Biochemist: The target is a bacterial glyoxalase and the binder is a nanobody, each numbered sequentially along its chain.

Target: MSDLLFIAASPYQDDVLNLPVKDLDIAIPFYEDFMGFQVLERTEDPHKRAILWQQDVKIGLAENGGNPEEEGSYFKVSSVQAAFDFFSANGLKKCENASLSEQINDDGIFFIVAPDRLCYCFGEE

Starting nanobody: QLQLVESGGGLVQAGGSMRLSCAASRNIRGYELGWHRQAPGKQRELVAKISGGSTYYADSVKGRFTISRDNTKNTVYLQMNSLKVEDTAVYYCAADFEFFGRSYWGQGTQVTVSS

Folding the sequences together gives this model.
Amino acid sequence: MSDLLFIAASPYQDDVLNLPVKDLDIAIPFYEDFMGFQVLERTEDPHKRAILWQQDVKIGLAENGGNPEEEGSYFKVSSVQAAFDFFSANGLKKCENASLSEQINDDGIFFIVAPDRLCYCFGEE
Amino acid sequence: QLQLVESGGGLVQAGGSMRLSCAASRNIRGYELGWHRQAPGKQRELVAKISGGSTYYADSVKGRFTISRDNTKNTVYLQMNSLKVEDTAVYYCAADFEFFGRSYWGQGTQVTVSS
């Protein structure tokens, strides 16, 4: 619990602060309930957007017309095992429209796919 | 979107060695990465791939080619030793992320092995 630190977020495309979602209000609860993020701010112009954060790491969800099936973030964490245990304990494996890897793979990483289809990869490197 | 650019190809004599590089424009962590090749008049074939801690090599290159990756440089390599004339082809870098539903391909680099 206290041993997990989110260290950094890195985009798979352009910008982790503008990850595409179809409906911001539908997307946010997954991040709050299962990933431990909190909404830091919301804006409406030029499109709906929210900045979410956990510790000092920020991501953004935006109704920007992008394709969530090509977007996401790599998260550097202090312990990939602690992160995996954290998400397992939060019940993420039971979330109907999301997925958590069954185990940490041989590369020392695992994945979360959010209901909005954004993909998050977790590792220590 | 992820862009892949191959380099390091060229002309080499049979028995020689060559190292190909593939520079990715974005983070490659979590991708399965590979090299394919296409000889004139033939179908593109998988040469090598690297996923997690596992590697795969086509039978025609086992023991001669080595795939590797450097995640901090977003780069994939193919070390080619004991080159043969039949290794002549355009070599393509490919990246697959299971959850993105598509593959990314480079433009290719020509490798020509002369006897």
């Amino acid at each position: 619990m206290s041993d997990l630190l989110f260290i950094a977020a890195s985009p798979y495309q352009d910008d982790v602060l503008n990850l595409p979602v179809k409906d911001l209000d539908i997307a946010i609860p997954f991040y709050e309930d299962f990933m431990g993020f909190q909404v830091l701010e919301r804006t409406e112009d030029p499109h709906k957007r929210a900045i979410l954060w956990q510790q000092d790491v920020k991501i953004g969800l935006a109704e920007n017309g992008g394709n969530p099936e090509e977007e996401g973030s790599y998260f550097k964490v202090s312990s990939v095992q602690a992160a995996f245990d954290f998400f397992s304990a939060n019940g993420l494996k039971k979330c109907e429209n999301a997925s958590l890897s069954e185990q940490i793979n041989d590369d020392g990483i695992f994945f979360i796919v959010a209901p909005d289809r954004l993909c998050y990869c977790f590792g220590e490197e | 979107q992820l862009q892949l650019v191959e380099s390091g190809g060229g002309l080499v004599q049979a028995g020689g060695s060559m190292r190909l590089s593939c520079a990715a424009s974005r983070n490659i962590r979590g991708y399965e990465l590979g090299w394919h090749r296409q000889a004139p008049g033939k179908q593109r074939e998988l040469v090598a791939k690297i996923s997690g801690g596992s590697t795969y090599y086509a039978d025609s290159v086992k023991g001669r080619f080595t795939i590797s990756r450097d995640n901090t440089k977003n780069t994939v390599y193919l070390q080619m030793n004991s080159l043969k004339v039949e290794d002549t082809a355009v070599y393509y870098c490919a990246a697959d992320f299971e959850f993105f539903g598509r593959s990314y391909w480079g433009q290719g680099t020509q490798v020509t092995v002369s006897s």

Structural biologist: All the structures and effects on binding here are computed predictions, and none has been tested experimentally.

Biochemist: The first round puts G52H and F97L into the nanobody. G52 in CDR2 grazes target D107, while F97 in CDR3 rests against target Y12, F111 and C119. What's the likely effect?

Structural biologist: Likely a loss in binding, so the starting design remains our reference, the best so far. The variant has no reliable pose. Leucine may cover that hydrophobic patch less well, but either mutation could be responsible.

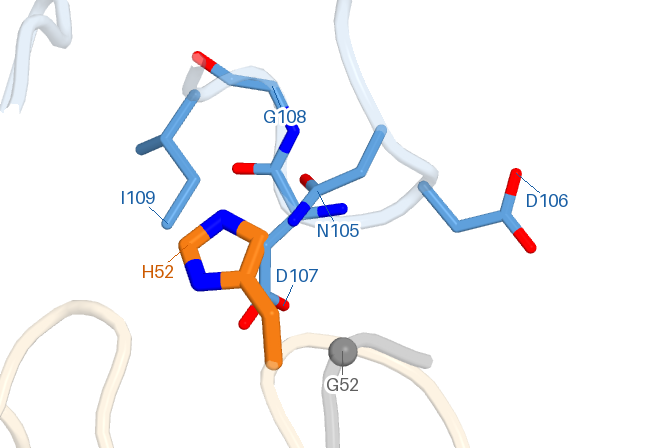
G52H overlaid on the earlier pose, with the old residue gray, the new one orange and target N105 through I109 blue. Here and below, any dashes link polar atoms that lie close in one sampled model; some don't hold up in repeat predictions, and the text doesn't count them.

Biochemist: In CDR1, R29 lies against target Y74, forms a salt bridge with E125 and hydrogen-bonds to Y12 through its backbone. R102 in CDR3 touches target E70. Would R29Y with R102F help or hurt?

Structural biologist: Hurt, by prediction. No dependable complex emerges, though removing two positive charges beside target glutamates plausibly costs attraction.

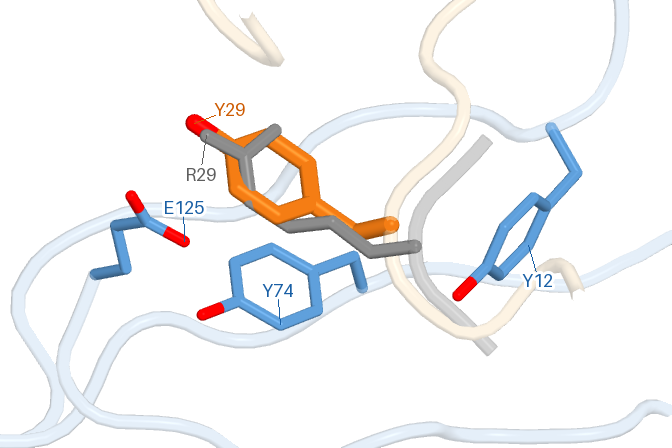
R29Y with target Y12, Y74 and E125.

Biochemist: Binder G53 skims target D106 and D107, and binder F99 covers F111, V113 and C119. Would G53R with F99P strengthen the grip?

Structural biologist: Yes, predicted binding strengthens, and this becomes the reference. P99 keeps F111 and C119, while R53 only brushes the acidic loop. Binder R26 trades its salt bridge to target D14 for a new set of hydrogen bonds. Proline may stiffen CDR3 and arginine may add favorable charge, but their contributions can't be separated.

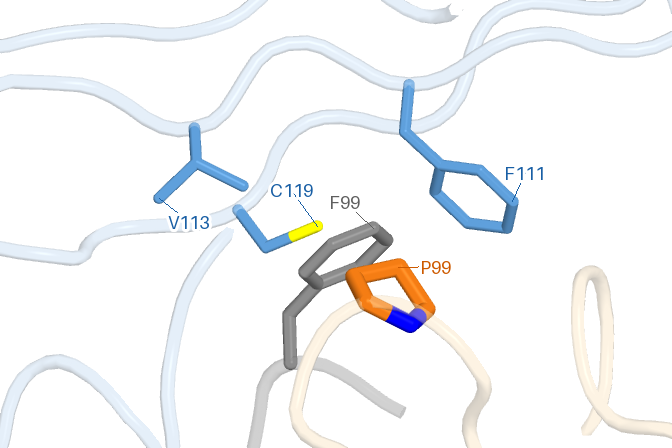
F99P with target F111, V113 and C119.

Biochemist: Binder G52 now hydrogen-bonds through its backbone to target D107, and binder R102 forms salt bridges with E69 and E70. Do G52R and R102H improve affinity?

Structural biologist: No, predicted affinity drops. CDR2 gains contact with D107, but H102 hardly reaches E69. Histidine is shorter and mostly neutral, so the lost salt bridges may outweigh that gain.

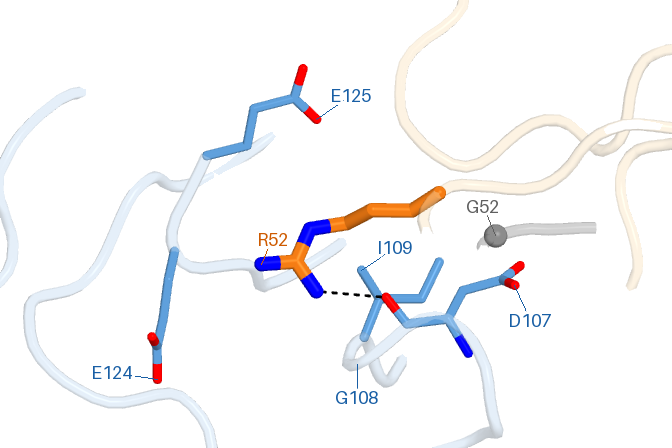
G52R with target D107, G108, I109, E124 and E125.

Biochemist: G30 in CDR1 lightly touches target Y12, I109, F111 and C121. What should we expect from G30E, together with R102Y at the arginine bridging those glutamates?

Structural biologist: Likely a large loss in binding. The model can't place this variant reliably. My inference is that glutamate suits those largely nonpolar surroundings poorly, while tyrosine can't supply arginine's charge.

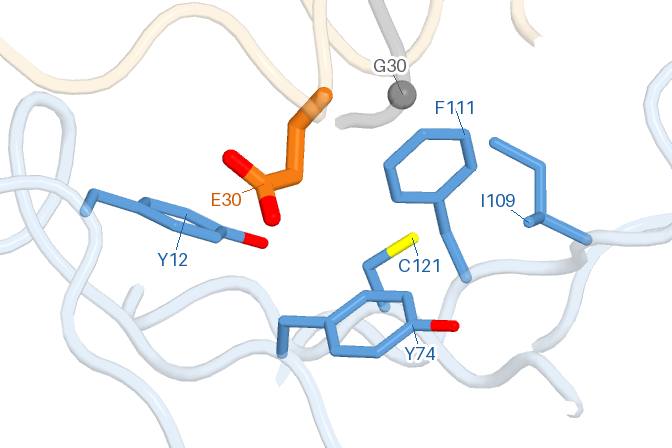
G30E with target Y12, Y74, I109, F111 and C121.

Biochemist: Binder R26 hydrogen-bonds to target Y12, Q13 and E70, also pairing with E70's charge. Binder P99 sits against F111 and C119. Would R26K with P99V help or hurt?

Structural biologist: Hurt badly, the prediction says. K26 shifts to target Q13 and D14, and binder R102 loses its bridge to E69. V99 keeps proline's partners, so any cost there may involve loop shape.

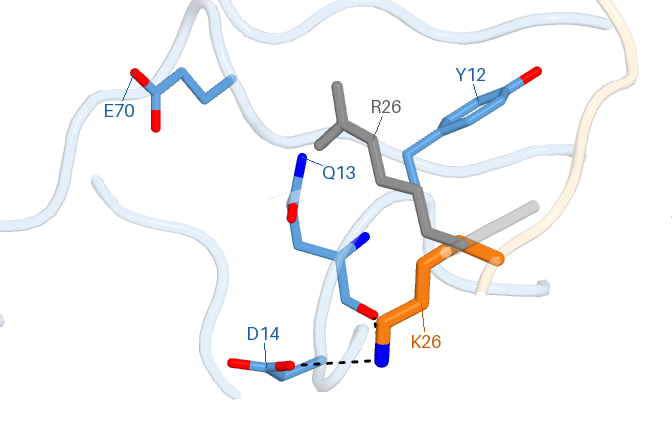
R26K with target Y12, Q13, D14 and E70.

Biochemist: Binder N27 leans on target Y12, and binder R29 still contacts Y12 and Y74. Would N27W with R29W tighten the grip?

Structural biologist: No, the modeled grip weakens greatly. Both tryptophans reach Y74, but binder positions 26 and 29 lose their hydrogen bonds to Y12, and binder Y31 loses contact with it. The added bulk probably disturbs how CDR1 fits around that tyrosine.

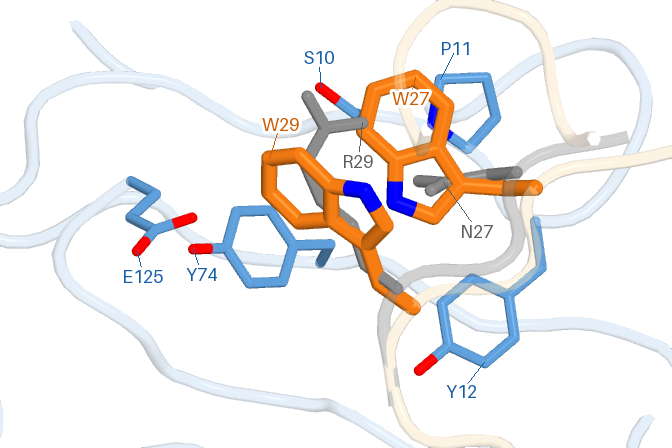
N27W and R29W with target S10, P11, Y12, Y74 and E125.

Biochemist: In the reference, F97 contacts target F111 and C119, and R102 pairs with target E69 and E70. Does affinity improve with F97G and R102Y?

Structural biologist: No, computed affinity falls steeply, and there is no trustworthy pose to inspect. Removing both a hydrophobic ring and a positive charge presumably leaves CDR3 much less to hold on with.

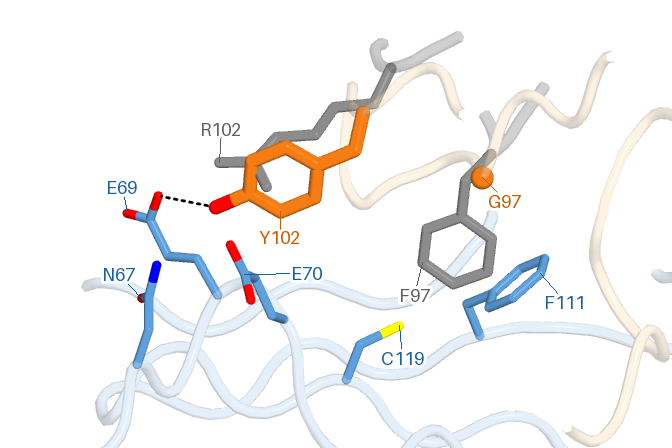
R102Y and F97G with target N67, E69, E70, F111 and C119.

Biochemist: Binder F100 lies against target E69, V113, R117 and C119, while binder R26 has its network with Y12, Q13 and E70. What's the likely effect of R26N with F100L?

Structural biologist: Likely a gain in binding, and both mutations enter the reference. N26 touches Y12 and hydrogen-bonds to the Q13 backbone. L100 keeps E69 and C119, and binder F97 regains Y12. The smaller side chains may let the loops settle better, though neither can be credited alone.

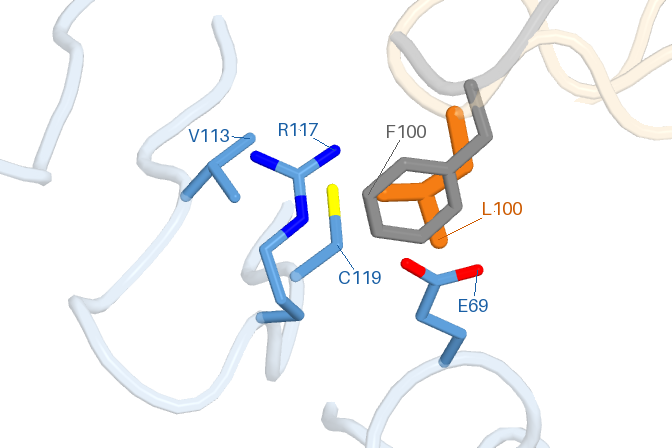
F100L with target E69, V113, R117 and C119.

Biochemist: Would N27S with L100V help or hurt? These shorten the binder's asparagine against target Y12 and its leucine against E69 and C119.

Structural biologist: They are predicted to hurt a great deal. Both replacements only graze their partners, and binder R53 loses a backbone hydrogen bond to target D107. Serine and valine seem too short to maintain the packing.

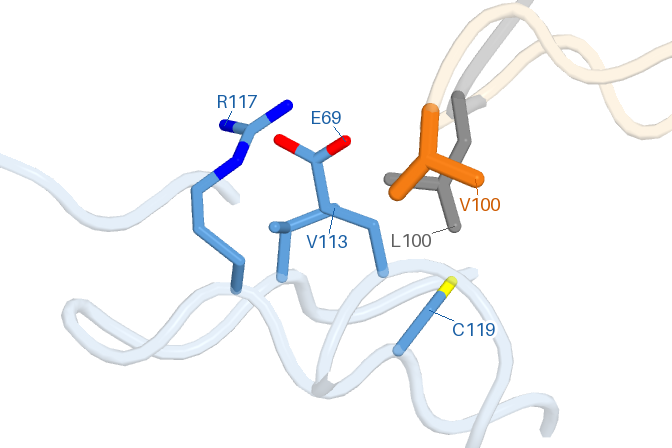
L100V with target E69, V113, R117 and C119.

Biochemist: S51 in CDR2 hydrogen-bonds to target D107, and binder R102 currently pairs with E69. Would S51Y with R102K strengthen the hold?

Structural biologist: No, the predicted hold weakens. Lysine preserves the salt bridge, but Y51 bonds to target N105 instead, and binder F97 loses Y12. Keeping the charge at 102 isn't enough in this pair, perhaps because tyrosine's bulk shifts the fit.

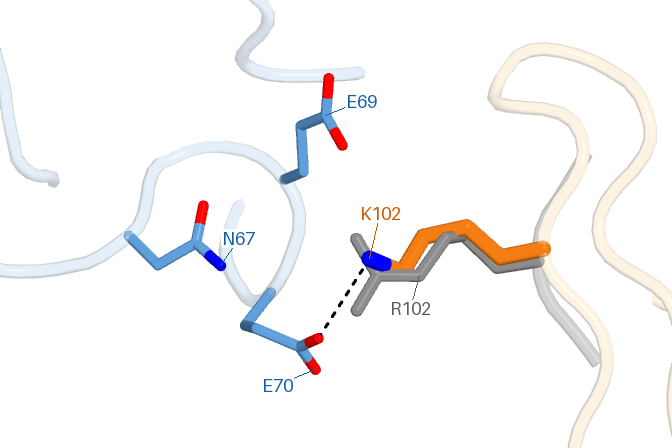
R102K with target N67, E69 and E70.

Biochemist: Binder R29 touches target Y74 and makes a backbone hydrogen bond to Y12, while binder R53 makes one to D107. Do R29L and R53M raise affinity?

Structural biologist: No, expected affinity drops sharply. L29 still meets Y74, but both hydrogen bonds disappear. Since those involve the backbone, the loops have probably shifted, and this pair doesn't tell us which mutation moves them.

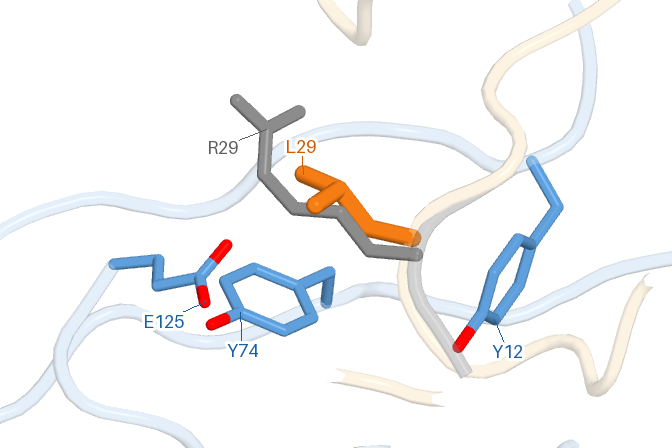
R29L with target Y12, Y74 and E125.

Biochemist: What's the likely effect of G30F with G52H? The binder's G30 sits lightly by target Y12, I109, F111 and C121, and its G52 backbone bonds to D107.

Structural biologist: Likely a large loss. F30 reaches target Y12, Y74 and C121, but binder N26, R29 and Y31 each lose an interaction with Y12, and H52 loses the D107 bond. These glycines may provide room that rings take away.

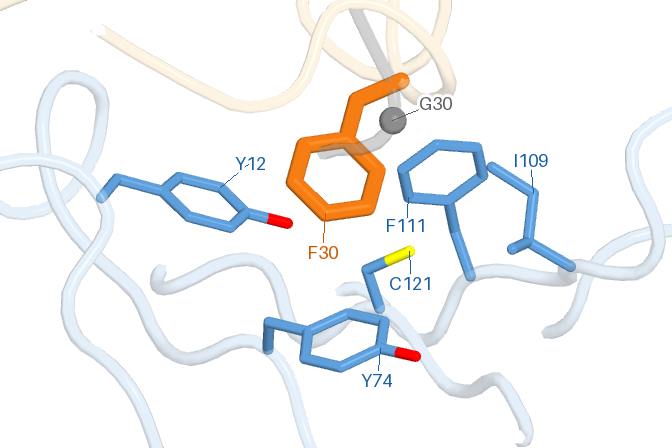
G30F with target Y12, Y74, I109, F111 and C121.

Biochemist: Binder S51 hydrogen-bonds to target D107, which binder S54 just brushes. Would S51I with S54Y help or hurt?

Structural biologist: Hurt considerably, in the model. Neither new residue keeps a consistent contact with the target, and binder R53 loses its bond to D107. Bulkier side chains may stop CDR2 from closing around the aspartate.

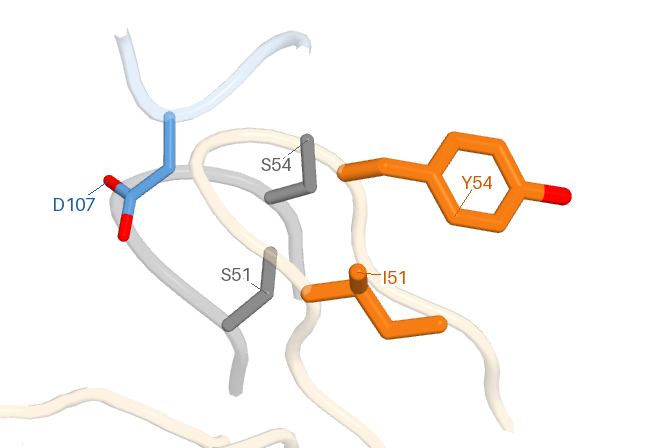
S51I and S54Y with target D107.

Biochemist: Suppose S54Y, at that faint D107 contact, comes with R29W, at the arginine touching target Y12 and Y74. Would that strengthen the grip?

Structural biologist: No, the grip is predicted to weaken. Yet W29 retains both interactions and adds target E125, binder N27 gains a bond to the S10 backbone, and Y54 skims D106. The contacts don't explain this loss.

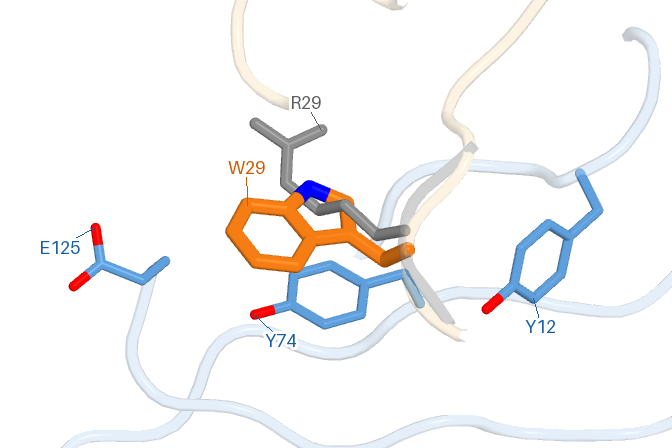
R29W with target Y12, Y74 and E125.

Biochemist: Binder N27 and F97 both touch target Y12, with F97 also covering F111 and C119. Do N27W and F97I improve affinity?

Structural biologist: No, predicted affinity is far lower, with no convincing placement on the target. Tryptophan may crowd Y12, while isoleucine may be a poor substitute for a broad, flat ring.

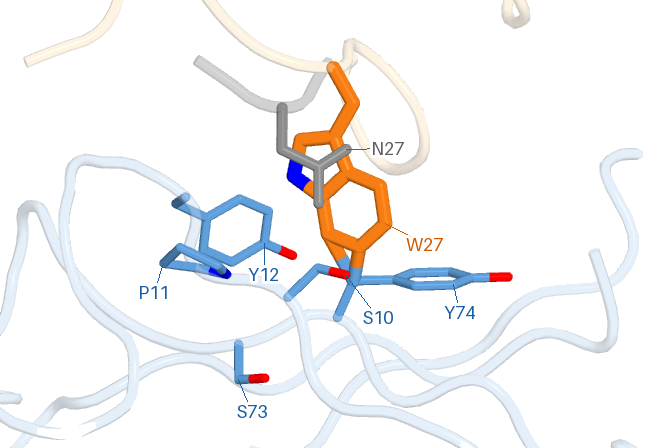
N27W with target S10, P11, Y12, S73 and Y74.

Biochemist: What's the likely effect of G30A with R53E? They replace the binder's glycine beside target Y12 and F111, and the arginine whose backbone bonds to D107.

Structural biologist: Likely a large loss in binding. The pose is uncertain, so I can only suggest that even a methyl group crowds position 30, or that target D106 and D107 repel the glutamate.

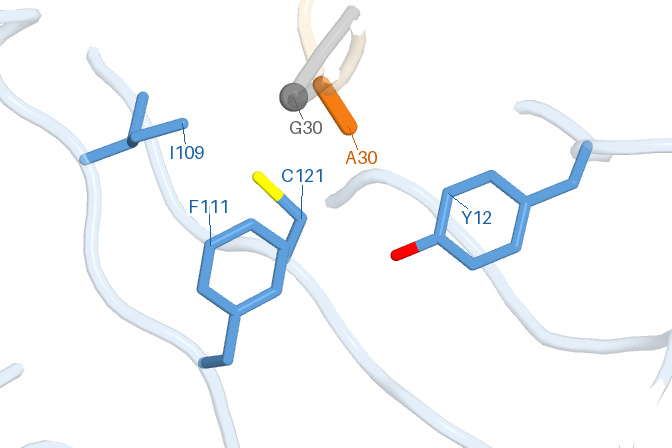
G30A with target Y12, I109, F111 and C121.

Biochemist: Would R29L with S51G help or hurt? Binder R29 has its contacts with target Y12 and Y74, and binder S51 its hydrogen bond to D107.

Structural biologist: Help, by prediction, making this the reference. L29 keeps the backbone bond to Y12 and lies against target Y74 and E125, while binder N27 bonds to the S10 backbone. G51 gives up its D107 bond, but binder S54 now engages D107 through both backbone and side chain. Glycine may let CDR2 wrap the aspartate better. R29L fares very differently alongside R53M, so the accompanying mutation appears to matter.

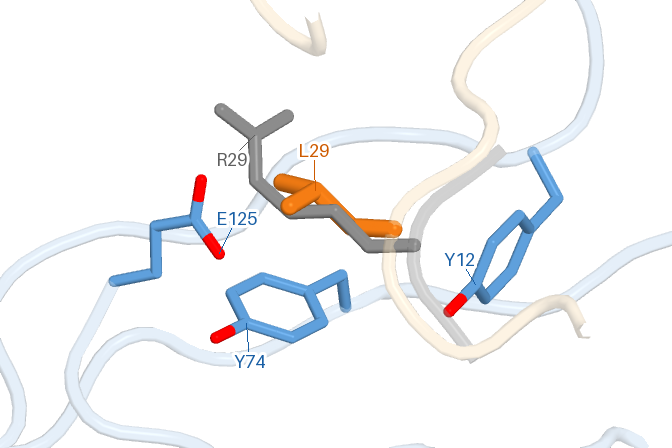
R29L with target Y12, Y74 and E125.

Biochemist: With binder L29 against target Y12, Y74 and E125, and binder Y31 against Y12, would L29Y and Y31M strengthen the grip?

Structural biologist: No, modeled binding weakens. Both replacements keep those contacts, but binder S54 loses its bonds to D107 and binder E98 loses contact with target F111. Changes in CDR1 seem to unsettle the other loops.

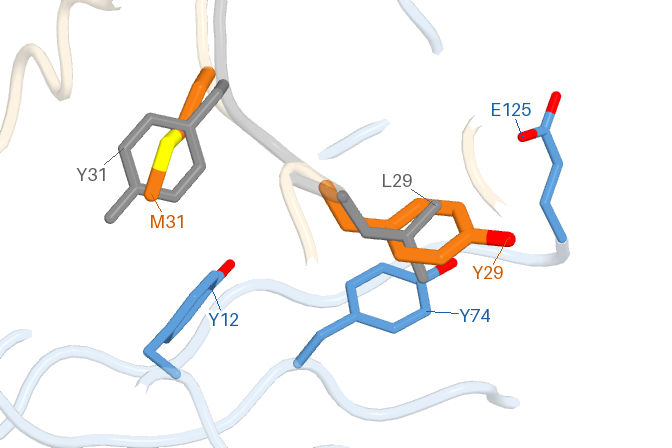
L29Y and Y31M with target Y12, Y74 and E125.

Biochemist: Which design comes out best overall?

Structural biologist: The one carrying R26N, R29L, S51G, G53R, F99P and F100L. It is predicted to bind far better than the starting nanobody, and its interface is modeled with confidence.

Final nanobody: QLQLVESGGGLVQAGGSMRLSCAASNNILGYELGWHRQAPGKQRELVAKIGGRSTYYADSVKGRFTISRDNTKNTVYLQMNSLKVEDTAVYYCAADFEPLGRSYWGQGTQVTVSS

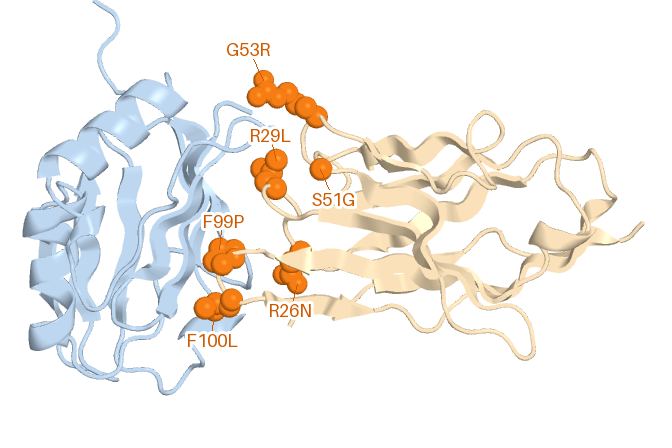
The final complex, with the target pale blue, the binder pale orange and side chains that differ from the start as orange spheres.

Biochemist: So what does this target want from a binder?

Structural biologist: The predictions favor a CDR1 fitted closely around target Y12. Asparagines at 26 and 27 hydrogen-bond to the target backbone, leucine at 29 lies against Y74 and E125, glycine at 30 leaves room, and tyrosine at 31 meets Y12. In CDR2 they favor glycines at 51 and 52, arginine at 53 and serine at 54, which together hold target D107 largely through backbone hydrogen bonds.

In CDR3 they favor phenylalanine at 97, proline at 99 and leucine at 100 over the hydrophobic patch around target F111 and C119, with arginine at 102 pairing with E69 and E70.

They argue against enlarging binder positions 30, 51, 52 or 54, putting aromatic rings at 27 or 29, shortening N27 or L100, and replacing F97 or R102. Every mutation comes paired with another, so these individual preferences are inferences. The recurring lesson is that a bulky side chain can gain contacts of its own and still lower predicted binding, often while its neighbors lose theirs.